# Antibody design against 15-hydroxyprostaglandin dehydrogenase

The target is 15-hydroxyprostaglandin dehydrogenase [NAD(+)] from Euthyneura, possibly a single domain of it: MELSGKVVFITGAAQGLGKGYTEALLEKGAKVFFGDVNSTVGLATLTELQERFGEANVRFVAFDVTNHQQFKDAFALAVTEFGHVDIMVNNAGIMNEAKWELMISINFVSNLH

The starting antibody Fv, numbered sequentially along each chain: VH: EVQLLESGGGVVQPGGSLRLSCAASGFTFSNYVMNWVRQAPGRGLEWVSAIWQKGSNTYYADSVKGRFTISRDNSKNTLYLQMNSLRAEDTAVYYCAKAIQVDTPVSVTRPIDYWGQGTLVTVSS VL: DIVMTQSPLSLPVTPGEPASISCRSSQSLLLYRDINLLDWYLQKPGQSPQLLIYLASKRYSGVPDRFSGSGSGTDFTLKISRVEAEDVGVYYCMQERQSTRTFGQGTRLEIK

Here is the predicted structure of the unmutated complex.
């Protein structure tokens, strides 16, 4: 999958596996908008990743994925900052014993697809 | 007490080079984004460049991009500005400036809370 | 780059009277909800600049409460409720919305 220039929205990504996925995506040339409920850890991770990959290539929002309005607002911010979202990764759900699922929603791919 | 002491200013001909230094003390230098801001005589402030904590993330005003290089040595608590291909419009007082860090739900903002006294660079034939 | 435009450029004020300085940006400085990435600085005669306001409306430590900032999006205002002689200097707004920061051209506040 060609990730260079793609915009990825990933949840549960302040630390752990989600942070690891965010790093890997950035290394592949993707732009990443990540979210987590933990604002303190998320902002620390944001600073680290912006140092490594550039301020414009990674953004963050603190939000609760179980809150529908917060999720809607977070997605709207991602679209405002990056113009669109190509890939959505719902990493926050994996920690509840569900196997990892790469959630790609056609509703969030708005440009040339 | 936060101190920022610029040095290396002087008179240089167009096309020449200068290297500015800023000695920092009174805070943990490696924890903060650092800036250069300049002010031409009788004119307003112009942001020039910023460098993030580990030195790998740098930004430049369009007016200096490709000619100026910001760097830092965290072991010496020193900020640098290498200025090449100098032009008359680069004549200014150059300020070393320290940002603070303020958390928001979506970002860390970095307004400038301490400024040095500045060092004068004059580009004149 | 985001262009910052201040008005007025020169502001003579009688001590004890209010003052108001406008700053407009060529693009929105709104990041998220009520977060506007706009700072205000004062440069007193013969001194280096000093921070007054950040996040459009937050006073920096030690700044008197007669200074207040307001606005959102592209239009921002710095107000001084009662101007004192020590407030003389040049006021600058600066945007943090982009990595490449830009200042307004400055507003010179003078005592009549």
């Amino acid at each position: 999958m060609e990730l260079s220039g793609k915009v990825v929205f990933i949840t549960g990504a302040a630390q752990g596996l989600g942070k690891g996925y965010t790093e890997a995506l950035l290394e592949k040339g993707a732009k990443v908008f990540f979210g987590d409920v933990n604002s303190t850890v998320g902002l620390a991770t944001l600073t680290e990743l912006q140092e490594r990959f550039g301020e414009a290539n990674v953004r963050f929002v603190a939000f609760d994925v179980t809150n529908h309005q917060q999720f809607k607002d977070a997605f709207a911010l991602a679209v405002t900052e990056f113009g669109h979202v190509d890939i959505m990764v719902n990493n926050a759900g994996i920690m509840n014993e569900a196997k990892w699922e790469l959630m790609i929603s056609i509703n969030f791919v708005s440009n040339l697809h | 007490e936060v101190q920022l002491l610029e040095s290396g200013g002087g008179v240089v001909q167009p096309g020449g080079s200068l290297r500015l230094s800023c000695a920092a003390s009174g805070f943990t230098f490696s924890n903060y984004v650092m800036n250069w801001v300049r002010q031409a005589p009788g004119r307003g402030l112009e942001w020039v460049s910023a460098i993030w904590q580990k030195g790998s993330n740098t930004y430049y005003a369009d007016s200096v991009k490709g000619r100026f290089t910001i760097s830092r040595d965290n072991s010496k608590n020193t900020l640098y500005l290498q200025m090449n291909s100098l032009r008359a419009e680069d004549t200014a007082v150059y300020y070393c400036a320290k940002a603070i860090q303020v958390d928001t739900p979506v970002s860390v903002t970095r307004p400038i809370d301490y400024w040095g006294q500045g060092t004068l660079v004059t580009v004149s034939s | 780059d985001i262009v910052m435009t201040q008005s007025p450029l020169s502001l003579p004020v009688t001590p004890g009277e209010p003052a108001s300085i406008s700053c407009r940006s060529s693009q929105s400085l709104l990041l998220y909800r009520d977060i506007n990435l706009l700072d205000w600085y004062l440069q007193k005669p013969g001194q280096s600049p000093q921070l007054l306001i950040y996040l459009a409306s937050k006073r920096y430590s030690g700044v008197p409460d007669r200074f207040s900032g307001s606005g959102s999006g592209t239009d921002f205002t710095l107000k001084i409720s009662r101007v004192e002689a020590e407030d003389v200097g040049v006021y600058y707004c600066m945007q943090e919305r982009q990595s490449t920061r830009t200042f307004g051209q400055g507003t010179r506040l003078e005592i009549k």

Nothing here is measured in a lab: every structure and every effect on binding is a computational prediction.

## CDR-H2 and CDR-L3 around target Q50 to E55

VH Y59W is a probable impairment, and a large one. In the parent, which at this point is the starting antibody, this CDR-H2 tyrosine hydrogen bonds to the backbone of target E55. Tryptophan keeps an aromatic ring but is bulkier and has no hydroxyl, so it may be unable to offer a donor in the same place. The design yields no reliable bound structure in which to check that idea, and Y59 stays.

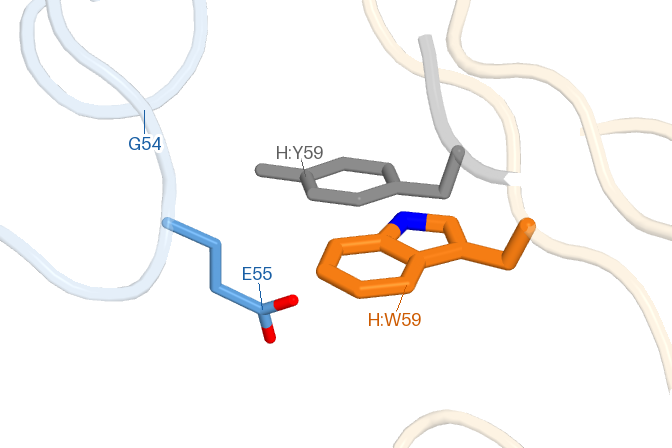
VH Y59W near target G54 and E55, with the old side chain in gray, the new one in orange and target residues in blue. Throughout, dashed lines are the polar contacts of just the one model drawn; the discussion ignores those that don't recur across predictions.

With VH N57D, the binder is likely much looser than the parent. N57, also in CDR-H2, hydrogen bonds to the backbone of target Q50, lies against target E51 and bonds to it through its own backbone. Aspartate has nearly the same shape, but it cannot donate a hydrogen bond as the amide does, and it brings negative charge close to a glutamate. Either change could be responsible, since the complex cannot be modelled with confidence. The replacement is dropped.

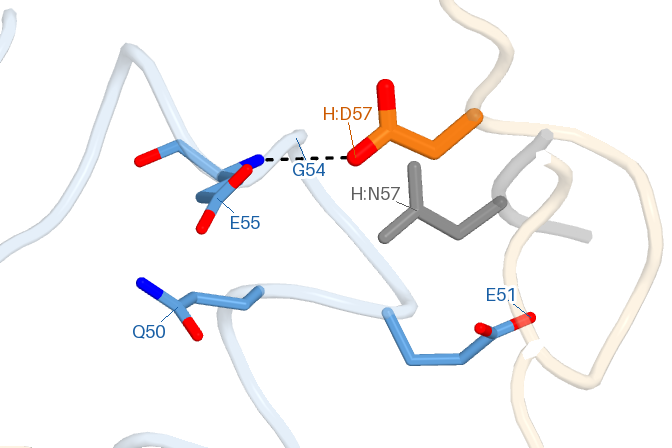
VH N57D beside target Q50, E51, G54 and E55.

The predicted effect of VL S99D on binding, judged against the parent, is a large reduction. This CDR-L3 serine hydrogen bonds to target E55. Aspartate would set one carboxylate against another where a small neutral donor had been, a plausible source of repulsion. No dependable binding mode emerges, and the parent is unchanged.

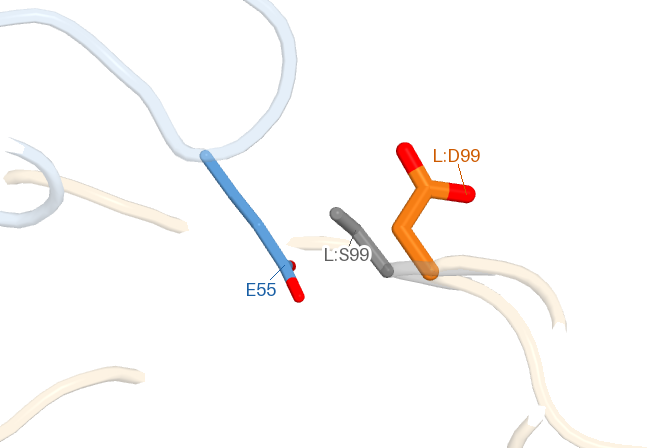
VL S99D and target E55.

VH S56M is a probable improvement. The CDR-H2 serine makes hydrogen bonds to both the side chain and the backbone of target E51, along with one from its own backbone. Methionine keeps only that backbone bond, and now rests against E51 and its neighbor R52 on the target helix. Glutamate and arginine have nonpolar stems behind their charged tips, and covering those with a flexible, hydrophobic side chain may be worth more than the serine's polar contacts. This design becomes the parent.

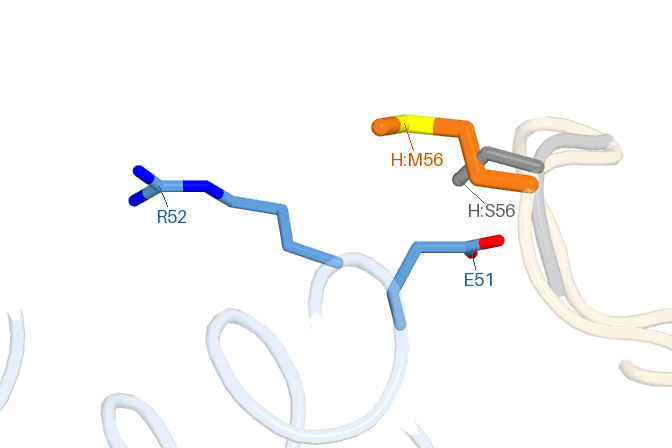
VH S56M alongside target E51 and R52.

VH G55R likely leaves the binder far looser than the new parent. The glycine only grazes target E51, and the arginine does no more, forming no salt bridge despite the opposite charges. Meanwhile VH M56 and N57 lose their backbone hydrogen bonds to E51, and VH Y59 loses its bond to the backbone of target E55. Glycine can adopt backbone angles that are costly for other residues, so it may be what lets CDR-H2 turn closely around E51. G55 is retained.

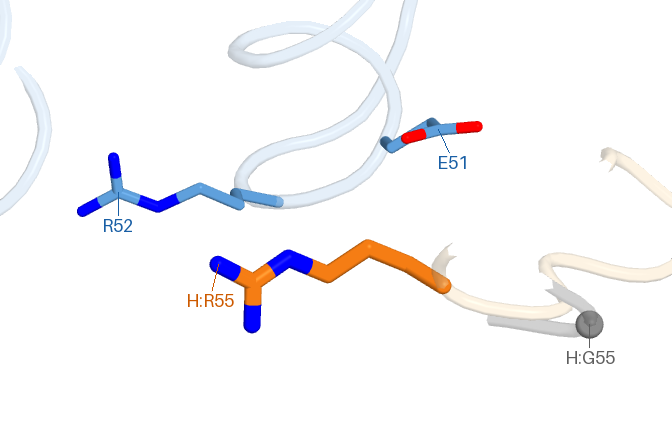
VH G55R near target E51 and R52, with the old binder superimposed on the new pose.

Judged against the parent, VL S99R is predicted to reduce binding sharply. Arginine looks like a natural partner for target E55, yet it merely leans on that residue, and the serine's hydrogen bond is gone. VH Y59 gains a hydrogen bond to E55, but CDR-H2 otherwise slips: W52 loses contact with target T47, M56 loses target R52, and N57 gives up its backbone bond to target E51. Together with the aspartate result, this suggests that a small neutral donor suits the position better than either charge. The replacement is not kept.

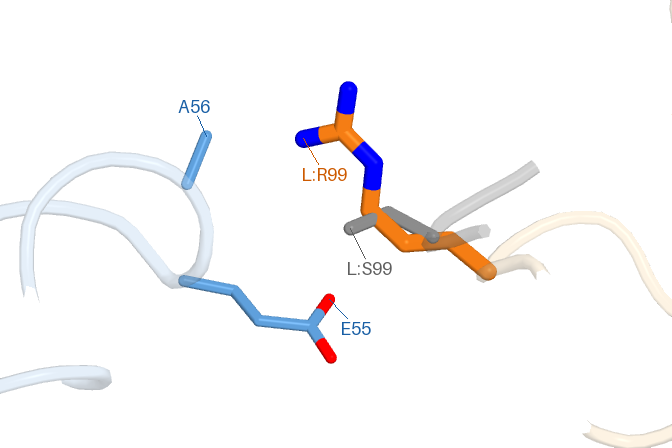
VL S99R next to target E55 and A56.

## CDR-H3 near target L43 and L46

For VH S107L, the prediction is an improvement over the parent. The CDR-H3 serine only brushes target L43 and L46, both in a helix, and leucine's contact with them is just as light. The visible gain is on the other chain, where VL L31 now lies against target E81. Leucine may suit these nonpolar surroundings, or may settle the loop so that the Fv sits a little differently, but the local contacts do not explain the result. S107L joins S56M in the parent.

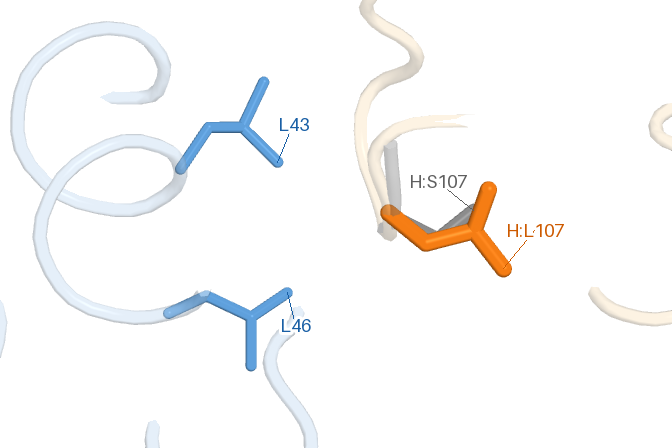
VH S107L near target L43 and L46.

## CDR-L3 and CDR-H2 at target E55 and the adjoining helix

With VL S99Y, binding is likely much weaker than in the parent. Tyrosine carries a hydroxyl, as serine does, but at the far end of a rigid ring, and it rests against target E55 without hydrogen bonding to it. Aspartate, arginine and tyrosine differ widely in chemistry, yet all are larger than serine and all fare badly. The simplest inference is that this position needs a short side chain with a donor at just the right reach. Serine stays.

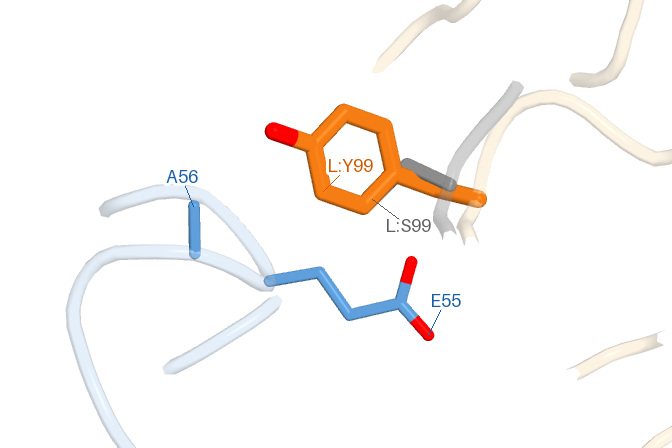
VL S99Y next to target E55 and A56.

The computed effect of VH W52K is a large reduction in binding relative to the parent. The CDR-H2 tryptophan spreads across target T47, Q50, E51 and E55, whereas lysine makes only glancing contact with Q50 and E55. VH Q53, K54 and M56 also lose their backbone hydrogen bonds to E51. New contacts appear, with VH Y59 bonding to target E55, VH V106 meeting target L77 and VL Y32 meeting target D73, but they do not compensate. The broad ring probably both covers the helix and braces the loop, which a slender cation cannot do even on an acidic surface. W52 is kept.

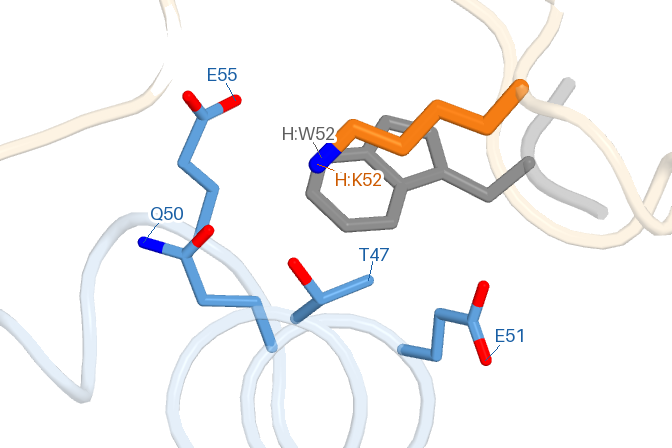
VH W52K facing target T47, Q50, E51 and E55.

## CDR-L1 along target V61, L77 and E81

VL L31N is a probable impairment of large size. In the parent, this CDR-L1 leucine sits against target E81, the contact that appeared with VH S107L. Asparagine is similar in size and could in principle hydrogen bond to a glutamate, but the design gives no trustworthy complex. The leucine may matter as nonpolar cover for the stem of E81 or as support for its own loop, and the prediction cannot separate the two. The replacement is discarded.

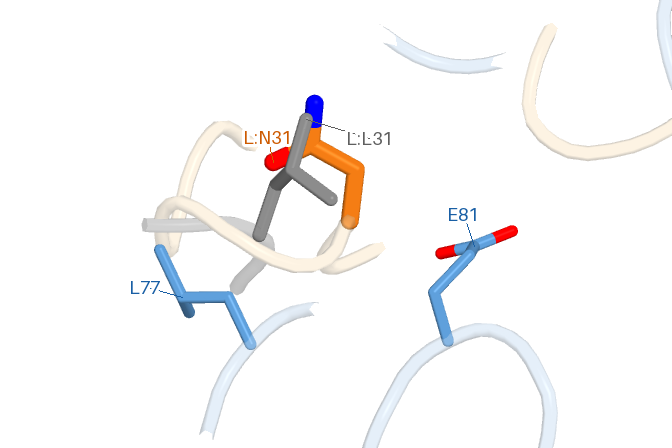
VL L31N near target L77 and E81.

VL Y32R likely binds more loosely than the parent, a clear loss though not a severe one. The CDR-L1 tyrosine spans target V61, in a strand, and target L77, in a helix. Arginine keeps the contact with L77 but loses V61, and makes no salt bridge with nearby target D73. Its aliphatic stem seems to stand in for only part of the ring on this hydrophobic patch, so Y32 remains.

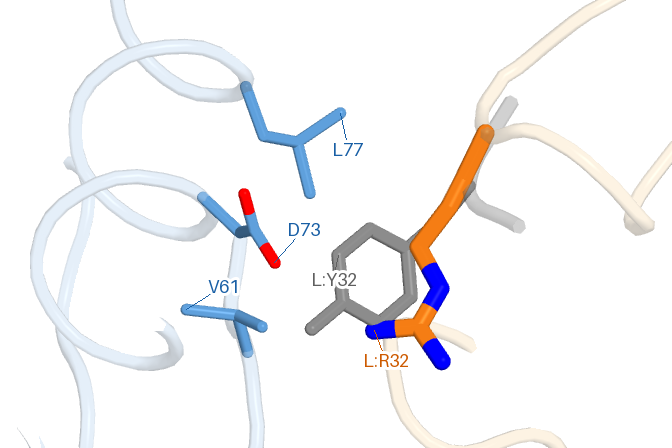
VL Y32R among target V61, D73 and L77.

## CDR-H3 along the target helix from S39 to T47

Against the parent, VH R110Y is expected to reduce binding greatly. This CDR-H3 arginine hydrogen bonds to target T47. Tyrosine can also donate a hydrogen bond, but it is neutral and stiffer, and may not reach the threonine from the same backbone position. With no credible bound structure, it is unclear whether that bond or the shape of the loop is at fault. R110 stays.

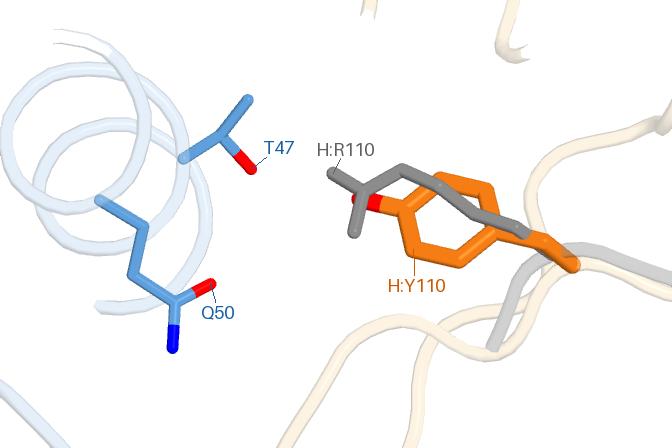
VH R110Y near target T47 and Q50.

VH T104R is a probable impairment, and a severe one. The CDR-H3 threonine skims target S39 and L43, and arginine skims only L43. The more telling losses are elsewhere: neighboring VH P105 no longer makes its backbone-to-backbone hydrogen bond with target A62, and VL Y32 comes away from target V61. A short, branched residue here may hold the loop in the shape needed to meet the target strand. The parent keeps T104.

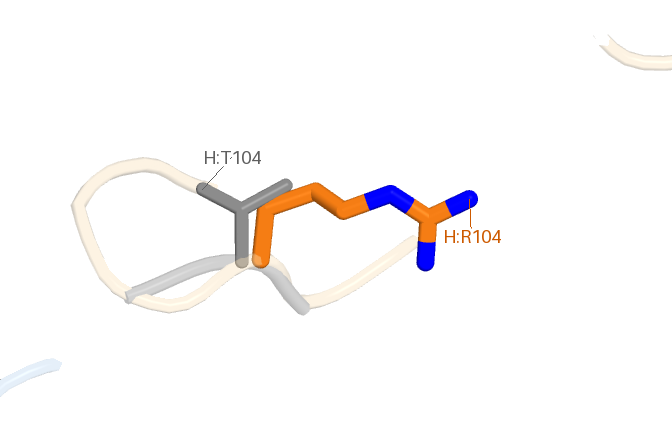
VH T104R, with no target residue close enough to be drawn.

## CDR-L3 beside target E55

With VL R101K, the binder is likely on par with the parent. This CDR-L3 arginine forms a salt bridge with target E55 in the starting antibody, but in the current parent it is only just in contact. Lysine preserves the charge and makes no persistent contact with the target, so there is probably little to lose in the exchange. With no gain either, R101 is retained.

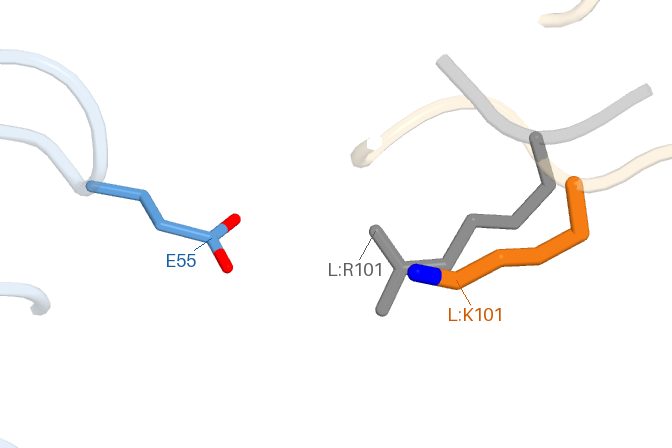
VL R101K and target E55.

## What this target wants from a binder

The best design carries VH S56M and VH S107L and is predicted to bind better than the starting antibody, with moderate confidence in the modelled interface.

Its sequence is: VH: EVQLLESGGGVVQPGGSLRLSCAASGFTFSNYVMNWVRQAPGRGLEWVSAIWQKGMNTYYADSVKGRFTISRDNSKNTLYLQMNSLRAEDTAVYYCAKAIQVDTPVLVTRPIDYWGQGTLVTVSS VL: DIVMTQSPLSLPVTPGEPASISCRSSQSLLLYRDINLLDWYLQKPGQSPQLLIYLASKRYSGVPDRFSGSGSGTDFTLKISRVEAEDVGVYYCMQERQSTRTFGQGTRLEIK

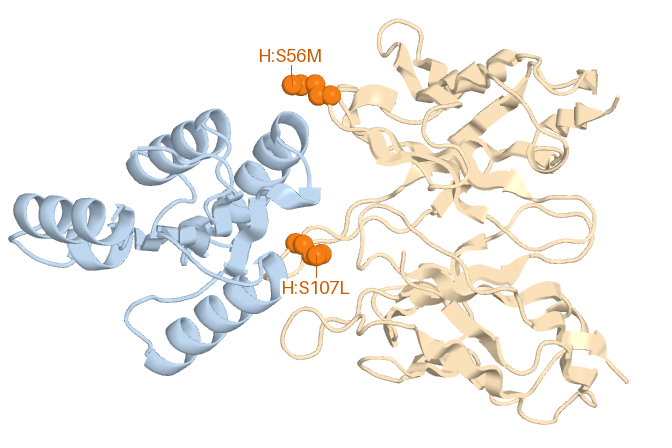
The whole final complex, with the target in pale blue, the binder in pale orange and the side chains that differ from the start as orange spheres.

The predictions favor a CDR-H2 that closes around target E51, with backbone hydrogen bonds from VH Q53, K54, M56 and N57. That arrangement appears to need a broad aromatic at VH 52, glycine at 55 and a neutral amide at 57, and it benefits from a flexible nonpolar side chain at 56 reaching target R52. At target E55, they favor tyrosine at VH 59 for the backbone and a small hydroxyl at VL 99 for the side chain. VL 101 tolerates lysine as well as arginine.

In CDR-H3, the predictions favor threonine at VH 104, next to the P105 bond with target A62, leucine at 107 near target L43 and L46, and arginine at 110 for target T47. In CDR-L1, they favor leucine at VL 31 against target E81 and an aromatic at 32 across target V61 and L77. The final model also has salt bridges from VL R33 to target D73 and from VL R97 to target E81, though R97 lies close to the like charge of target R59. Neither arginine is tested by a replacement.

The predictions argue against placing carboxylates next to target E51 or E55, enlarging VH G55 or VL S99, and adding positive charge simply because the surface is acidic. Every lysine or arginine introduced in place of a neutral residue weakens predicted binding, while both gains come from replacing a serine with a nonpolar side chain and leave the CDR-H2 hold on E51 largely intact.